Student: Which residue stands out at this site on interferon-induced 17 kDa protein? Here are the sequences.

Target: MDEPLSILVRNNKGRSSTYEVRLTQTVAHLKQQVSGLEGVQDDLFWLTFEGKPLEDQLPLGEYGLKPLSTVFMNLRLRGGLEHHHHHH

Starting antibody Fv: VH: QVQLVQSGAEVKKPGASVKVSCKASGYTVRYLFIHWVRQAPGQGLEWMGRISLIDGVTKYAPRLQDRVTMTRDTSTSTVYMELSSLRSEDTAVYYCARPRGPNSRSIAYWGQGTTVTVSS VL: DVVMTQSPLSLPVTLGQPASISCKSSQSLRYWGGINELNWFQQRPGQSPRRLIYEATKRDSGVPDRFSGSGSGTDFTLKISRVEAEDVGVYYCMQQVGSPPTFGQGTRLEIK

Folding the sequences together gives this model.
């Protein structure tokens, strides 16, 4: 069992929060943690790291996260239309 | 070829519970969500939920969330779907299903189905 | 829920003739990267569903090239260029963009 590490998730307003994660957990699990803190249902956003979308079914370790890595939260617009904000 | 193999048919009375198993095999299957979808006689398809074999994280259809529980056994690569407080309207074929691979989210392959009949 | 509406619900076709099935979603199915996340499944009598098309237009492995998918956003079409006897069954469209994932009601294809 791997050690927990702290990462940052930057929300859609630019605010970062710290999350304790394990690299063996799925992205879906992280999204549930983010949903709980941010109050946004986990199917209304996706996460990116270093420009890559994080796939829900994969473990975090597939993406090369390090302690204090920053993951970005991207919201889906209500009504099924996505409005992509390219602020990278 | 990776296959999903489900447990056999069940006959239940209203108010009982049913637990259906789905055994997955293949070197990448444990990195996949396993979905459950049901089909009432002569009716369409209804998604019930999904579970990760990796960490057991679930998501359930809101209509069923109070009655459905999904669990997994990593040592046998098997997932279970349990539906409680059965009603006649729960009579259906229950399928497990999975994406093609770890980088795909879309359901691609289906198990053979398990018929569950709820009758007095 | 995202509502998936198929038409027609019953589709009798003469062998060797083309068939066309429409699927309309109540919300856009464009996903991250502009991809239309619309799947088509075939369910032959007495069998489990089989995926034919993913991402609206891509044929799955082993699917004959007489099957094609098109469309974007909310309007999608499955076409069979020449219907064969083995094509009898029910066809479903499905989305996984909105939660929960939902299916169309199905289109029953029959040989007349």
């Amino acid at each position: 069992m791997d050690e927990p590490l702290s990462i940052l998730v930057r929300n859609n307003k630019g605010r970062s929060s710290t999350y304790e994660v394990r690299l063996t957990q799925t992205v879906a699990h992280l999204k549930q943690q983010v949903s709980g803190l941010e109050g946004v249902q986990d199917d209304l956003f996706w996460l990116t790291f270093e420009g890559k979308p994080l796939e829900d079914q994969l473990p975090l370790g597939e993406y090369g996260l390090k302690p204090l890595s920053t993951v970005f939260m991207n919201l889906r617009l209500r009504g099924g239309l996505e409005h992509h904000h390219h602020h990278h | 070829q990776v296959q999903l193999v489900q447990s056999g048919a069940e006959v239940k009375k209203p108010g009982a519970s049913v637990k259906v198993s789905c055994k997955a095999s293949g070197y990448t299957v444990r990195y996949l969500f396993i979905h459950w979808v049901r089909q009432a006689p002569g009716q369409g398809l209804e998604w019930m939920g999904r579970i990760s074999l990796i960490d057991g994280v679930t998501k359930y259809a809101p209509r069923l969330q109070d009655r459905v529980t999904m669990t997994r056994d990593t040592s046998t690569s098997t997932v279970y779907m349990e539906l409680s407080s059965l009603r006649s309207e729960d009579t259906a074929v229950y399928y497990c299903a999975r994406p093609r691979g770890p980088n795909s989210r879309s359901i691609a392959y289906w198990g053979q189905g398990t018929t569950v009949t709820v009758s007095s | 829920d995202v509502v998936m509406t198929q038409s027609p619900l019953s589709l009798p076709v003469t062998l060797g003739q083309p068939a066309s099935i429409s699927c309309k979603s109540s919300q856009s199915l464009r996903y991250w990267g502009g991809i239309n996340e619309l799947n088509w499944f075939q369910q032959r009598p007495g069998q489990s569903p089989r995926r034919l098309i993913y991402e609206a237009t891509k044929r799955d492995s082993g699917v004959p090239d007489r099957f094609s998918g098109s469309g974007s956003g909310t309007d999608f079409t499955l076409k069979i260029s020449r219907v064969e006897a083995e094509d009898v069954g029910v066809y479903y469209c499905m989305q996984q963009v909105g939660s929960p994932p939902t299916f169309g009601q199905g289109t029953r294809l029959e040989i007349k």

Tutor: The target's loop glutamine Q57, which hydrogen-bonds to the backbone of VH F33, G101, P102 and S104. Numbering runs sequentially along each chain, and antibody residues carry VH or VL. All structures and outcomes here are computed predictions, not measurements.

Student: What does VH R50->N do in CDR-H2?

Tutor: Predicted binding is far weaker. The arginine only grazes target D56, yet with asparagine the antibody cannot be placed reliably. Its charge or its support of neighboring loops may matter, but that faint contact does not settle it. The starting design remains the template, the best so far and the base for each substitution.

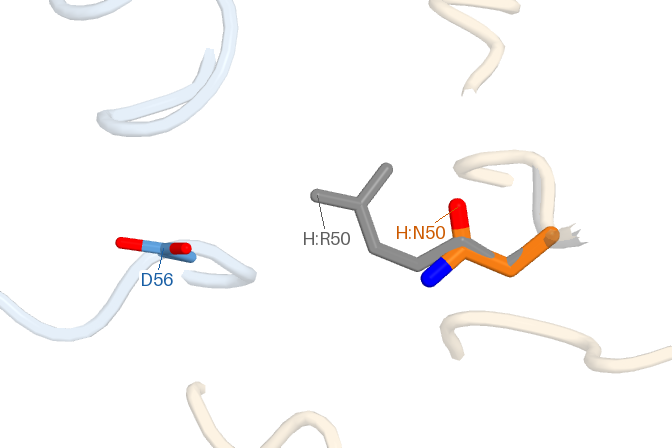
VH R50->N overlaid on the earlier pose near target D56, with the old side chain gray, the new one orange and the target blue. Throughout, dashed lines are the polar contacts of just the one model drawn; the description keeps to bonds found in a majority of the models.

Student: And VH I54->Y, in the same loop?

Tutor: The calculation favors it, and it becomes the template. Isoleucine rests against target T26 and P59. Tyrosine keeps P59 and reaches T24, touching it and hydrogen-bonding to its backbone, so a longer, aromatic side chain seems to suit this spot. VH Y31 also gains contact with target L58.

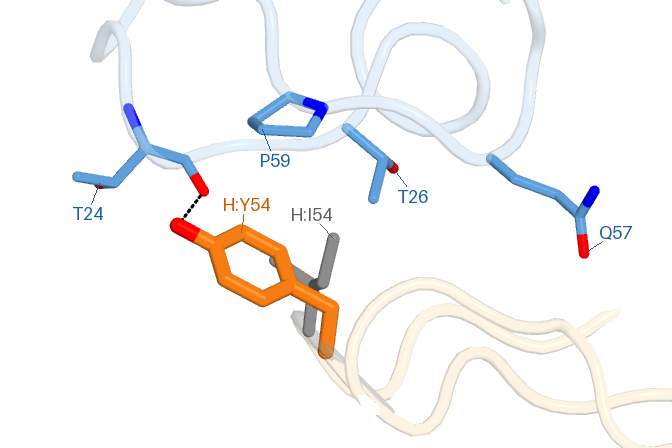
VH I54->Y with target T24, T26, Q57 and P59.

Student: What about VH Y54->L?

Tutor: This design is expected to be a weaker binder, so tyrosine stays. Leucine falls back on target T26 and P59, as isoleucine does, and VH Y31 loses L58. Both aliphatic residues apparently lack the reach for T24.

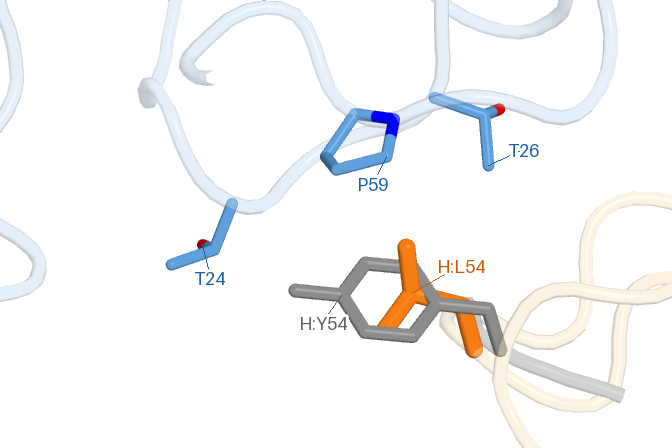
VH Y54->L with target T24, T26 and P59.

Student: How does the neighboring VH D55->L fare?

Tutor: It is strongly disfavored by the calculation. Aspartate hydrogen-bonds to both the side chain and the backbone of target T26. Leucine's side chain can accept neither bond, which probably explains why no dependable binding arrangement emerges.

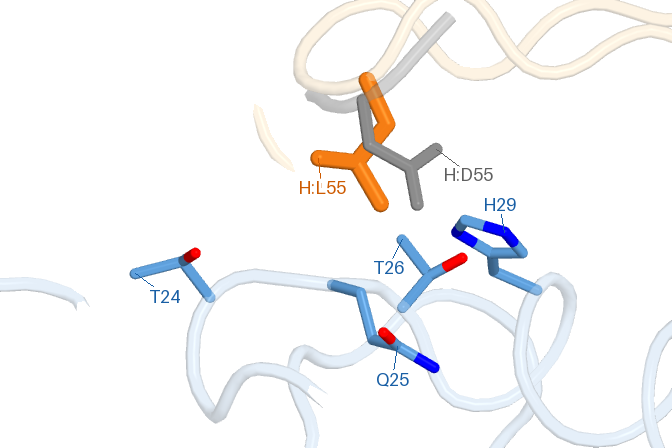
VH D55->L overlaid on the earlier pose, with target T24, Q25, T26 and H29.

Student: What happens with VH P99->S in CDR-H3?

Tutor: Predicted binding is much weaker. Proline merely brushes target Q57, whereas serine hydrogen-bonds to it, so the contacts do not explain the result. Proline's rigid ring may hold the loop in a shape worth more than the added bond.

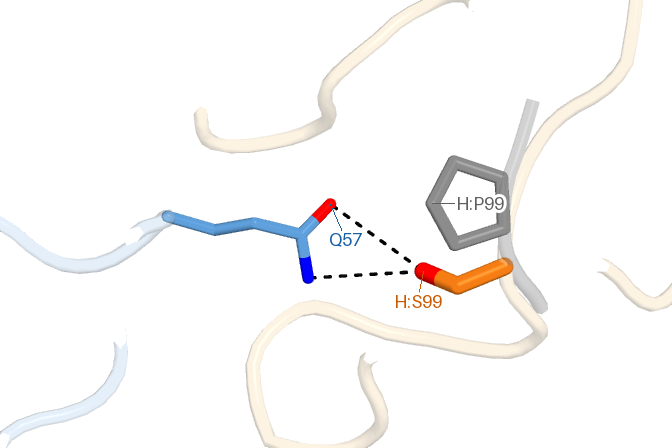
VH P99->S with target Q57.

Student: And VH L32->N in CDR-H1?

Tutor: The calculation heavily disfavors it. Either residue hardly meets target Q57, but the adjacent VH Y31 loses its contact with target L58. The leucine may work indirectly, bracing the loop with its hydrophobic bulk.

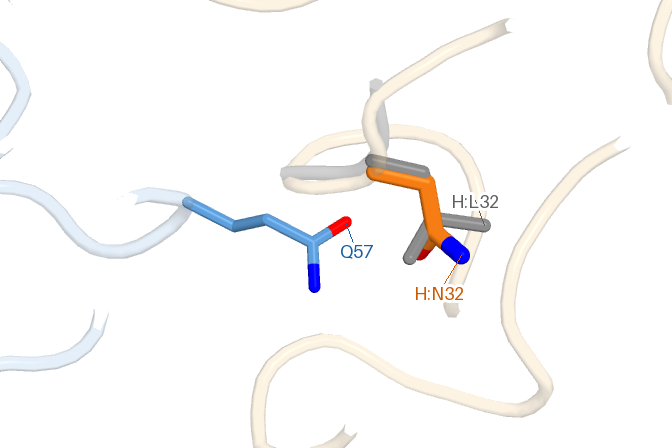
VH L32->N with target Q57.

Student: What about VH F33->N, one position along?

Tutor: That is expected to be a far weaker binder. Phenylalanine lies against target A28, D56 and Q57 while its backbone bonds to Q57. With asparagine, the complex has no trustworthy placement, presumably because a small polar group cannot replace the ring's broad surface.

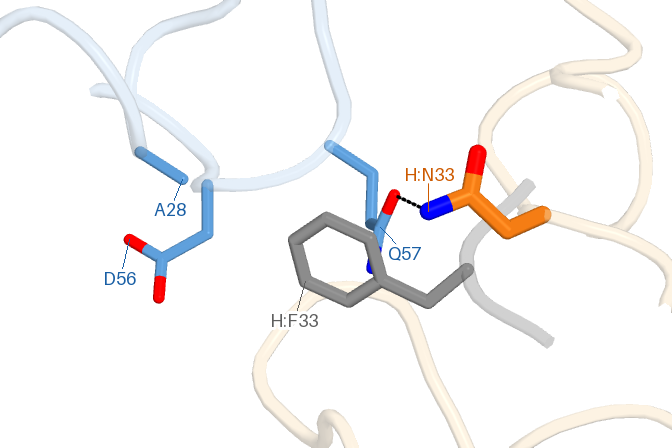
VH F33->N with target A28, D56 and Q57.

Student: How does VL S99->R do in CDR-L3?

Tutor: Predicted binding is weaker, and serine stays. Arginine preserves the packing and backbone bond with target D43 and adds a salt bridge to D42, while VL Q27 gains a bond to target R78. Those gains leave the outcome unexplained. Since VH K59 already pairs with D42, another positive charge may crowd it.

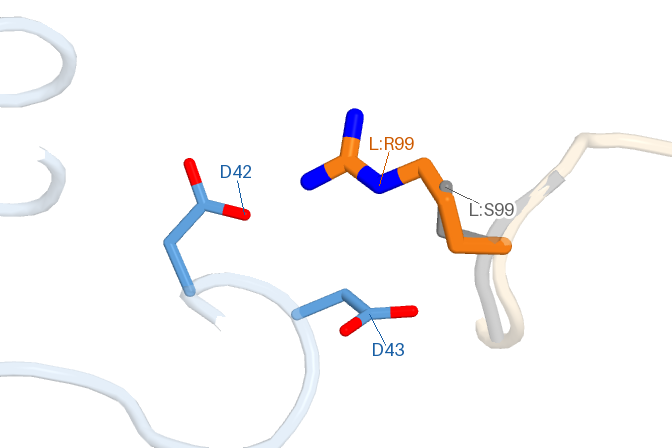
VL S99->R with target D42 and D43.

Student: What does VH V57->N do in CDR-H2?

Tutor: Predicted binding is stronger, so it joins VH Y54 in the template. Valine, in the preceding template, only skims target T26, A28, H29 and Q32. Asparagine settles against H29 and hydrogen-bonds to Q32, suggesting that this helix face prefers a polar partner. VH D55 also picks up target Q25, although VH Y54 loses its bond to the T24 backbone.

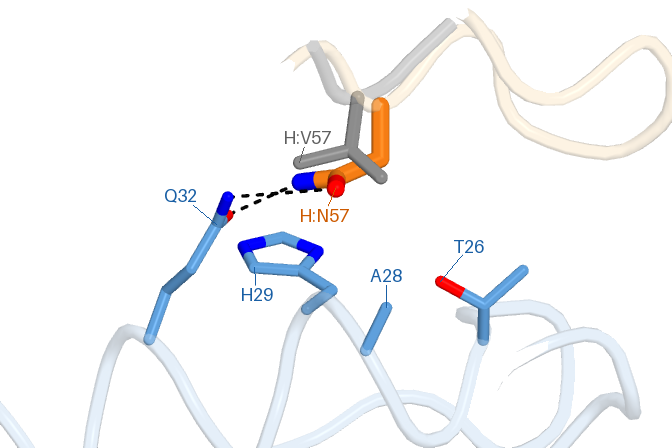
VH V57->N with target T26, A28, H29 and Q32.

Student: And VH Y31->H in CDR-H1?

Tutor: Predicted binding is about the same, and the template keeps tyrosine. Tyrosine covers target L58 and P59, while histidine retains only P59. A smaller ring seems adequate here.

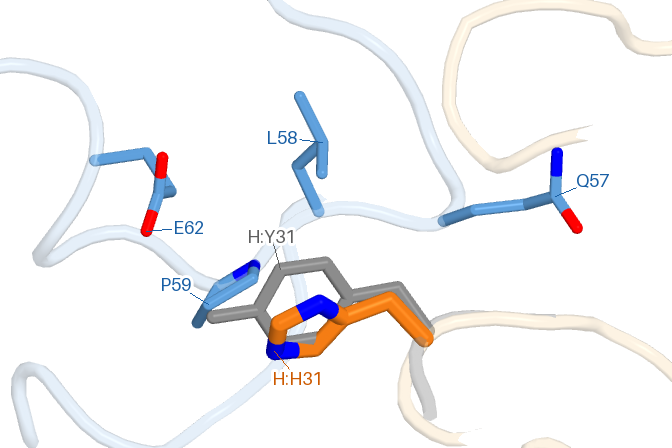
VH Y31->H with target Q57, L58, P59 and E62.

Student: What comes of VL T57->S in CDR-L2?

Tutor: The calculation has no real preference, so threonine stays. Neither residue makes a lasting contact with the target, which fits a neutral result for such a conservative substitution.

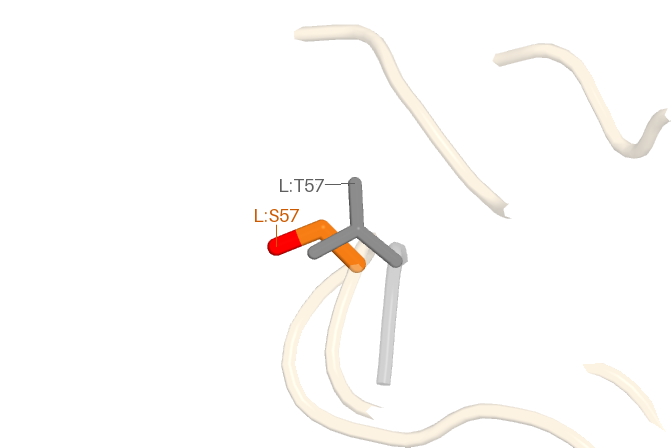
VL T57->S, with no target residue near enough to show.

Student: How about VH N57->L?

Tutor: It is disfavored by the calculation. Leucine touches target A28, H29 and Q32, but cannot make asparagine's hydrogen bond to Q32. The backbone of VH T58 loses its own bond to Q32 too, and VH D55 loses target Q25. The added packing apparently fails to repay those losses.

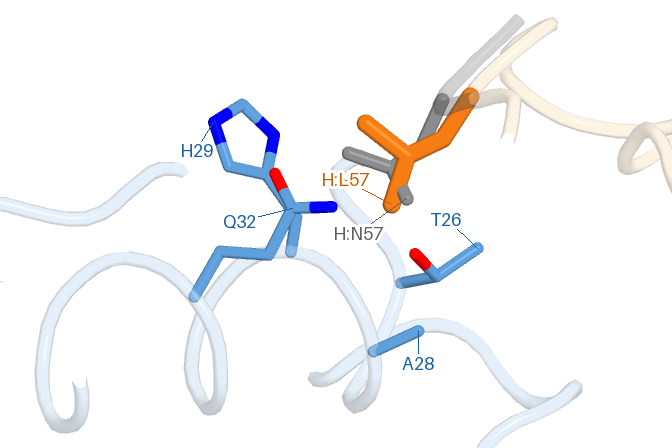
VH N57->L with target T26, A28, H29 and Q32.

Student: And VH N57->I?

Tutor: This design is also expected to bind more weakly, so asparagine stays. Isoleucine sits against target H29 and Q32 without a hydrogen bond. VH Y54 regains its bond to target T24, but VH D55 again loses Q25. Valine, leucine and isoleucine all trail asparagine, pointing to the amide as the useful feature.

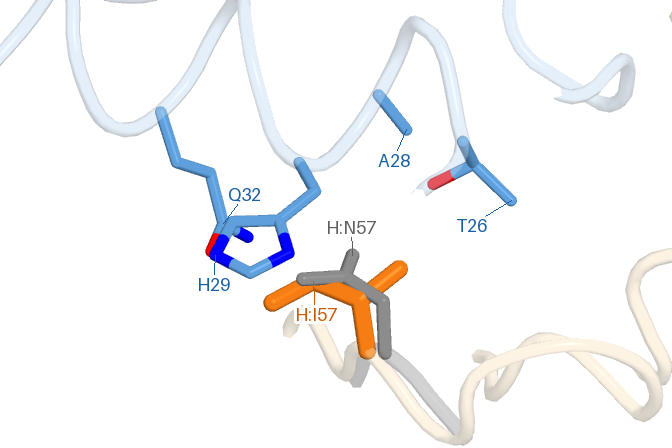
VH N57->I with target T26, A28, H29 and Q32.

Student: What happens with VL W32->R in CDR-L1?

Tutor: It is expected to be a stronger binder and becomes the template. Tryptophan lies against target W46 and P53. Arginine keeps both contacts and adds a salt bridge to E55, so its long stem and charged tip plausibly suit a hydrophobic patch with an acidic edge. VL Q27 also gains a hydrogen bond to target R76.

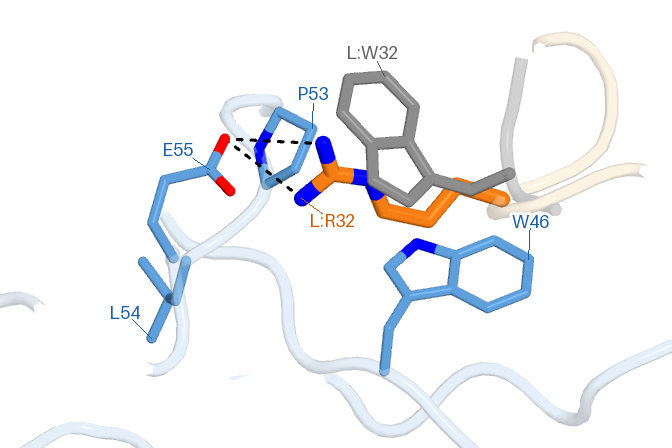
VL W32->R with target W46, P53, L54 and E55.

Student: How does VH P102->L fare in CDR-H3?

Tutor: Predicted binding is far weaker. The backbone bond to target Q57 survives, but proline's contact with L58 disappears, as does a backbone bond between VL S28 and target G79. Proline probably provides both a close fit and a loop shape that leucine cannot match.

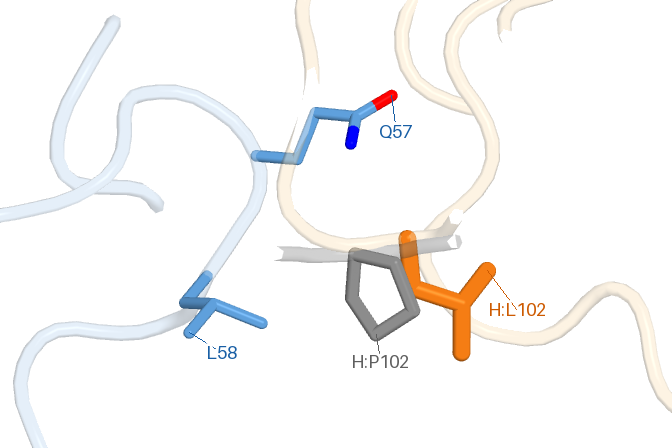
VH P102->L with target Q57 and L58.

Student: And VH S104->D, in the same loop?

Tutor: The calculation strongly disfavors it. Both residues bond to target Q57 through their backbone. Elsewhere, VL Y31 gains contact with target R76 and VL S28 loses its bond to G79. The local contacts give no clear cause, though a negative charge may be unwelcome facing the target loop that carries E55 and D56.

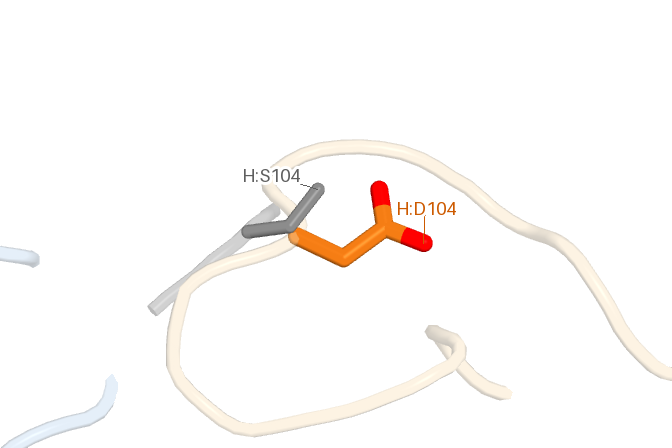
VH S104->D, with no target residue near enough to show.

Student: Which design ranks highest overall?

Tutor: The one combining VH I54->Y, VH V57->N and VL W32->R. Its predicted binding is far stronger than the starting design's, and its interface is modelled with confidence.

Final design: VH: QVQLVQSGAEVKKPGASVKVSCKASGYTVRYLFIHWVRQAPGQGLEWMGRISLYDGNTKYAPRLQDRVTMTRDTSTSTVYMELSSLRSEDTAVYYCARPRGPNSRSIAYWGQGTTVTVSS VL: DVVMTQSPLSLPVTLGQPASISCKSSQSLRYRGGINELNWFQQRPGQSPRRLIYEATKRDSGVPDRFSGSGSGTDFTLKISRVEAEDVGVYYCMQQVGSPPTFGQGTRLEIK

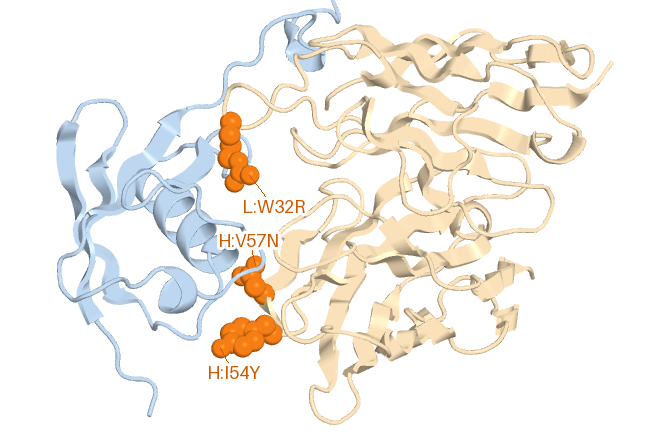
The whole final complex, with the target pale blue, the antibody pale orange and the side chains that differ from the start as orange spheres.

Student: So what does this target want from a binder?

Tutor: The predictions favor backbone hydrogen bonds around target Q57, with the aromatic VH F33 alongside and proline at VH 102 against L58. In CDR-H2, they favor tyrosine at VH 54 spanning target T24 and P59, aspartate at VH 55 bonding to T26, and asparagine at VH 57 bonding to Q32. At VL 32, they prefer a long, positive side chain that covers target W46 and P53 and reaches E55.

They disfavor aliphatic replacements at those CDR-H2 positions, aspartate at VH 104 and arginine at VL 99. They also favor keeping VH L32, R50 and P99, however little these touch the target. An added hydrogen bond or salt bridge is not enough on its own: the favored substitutions add a polar contact while still packing against the target.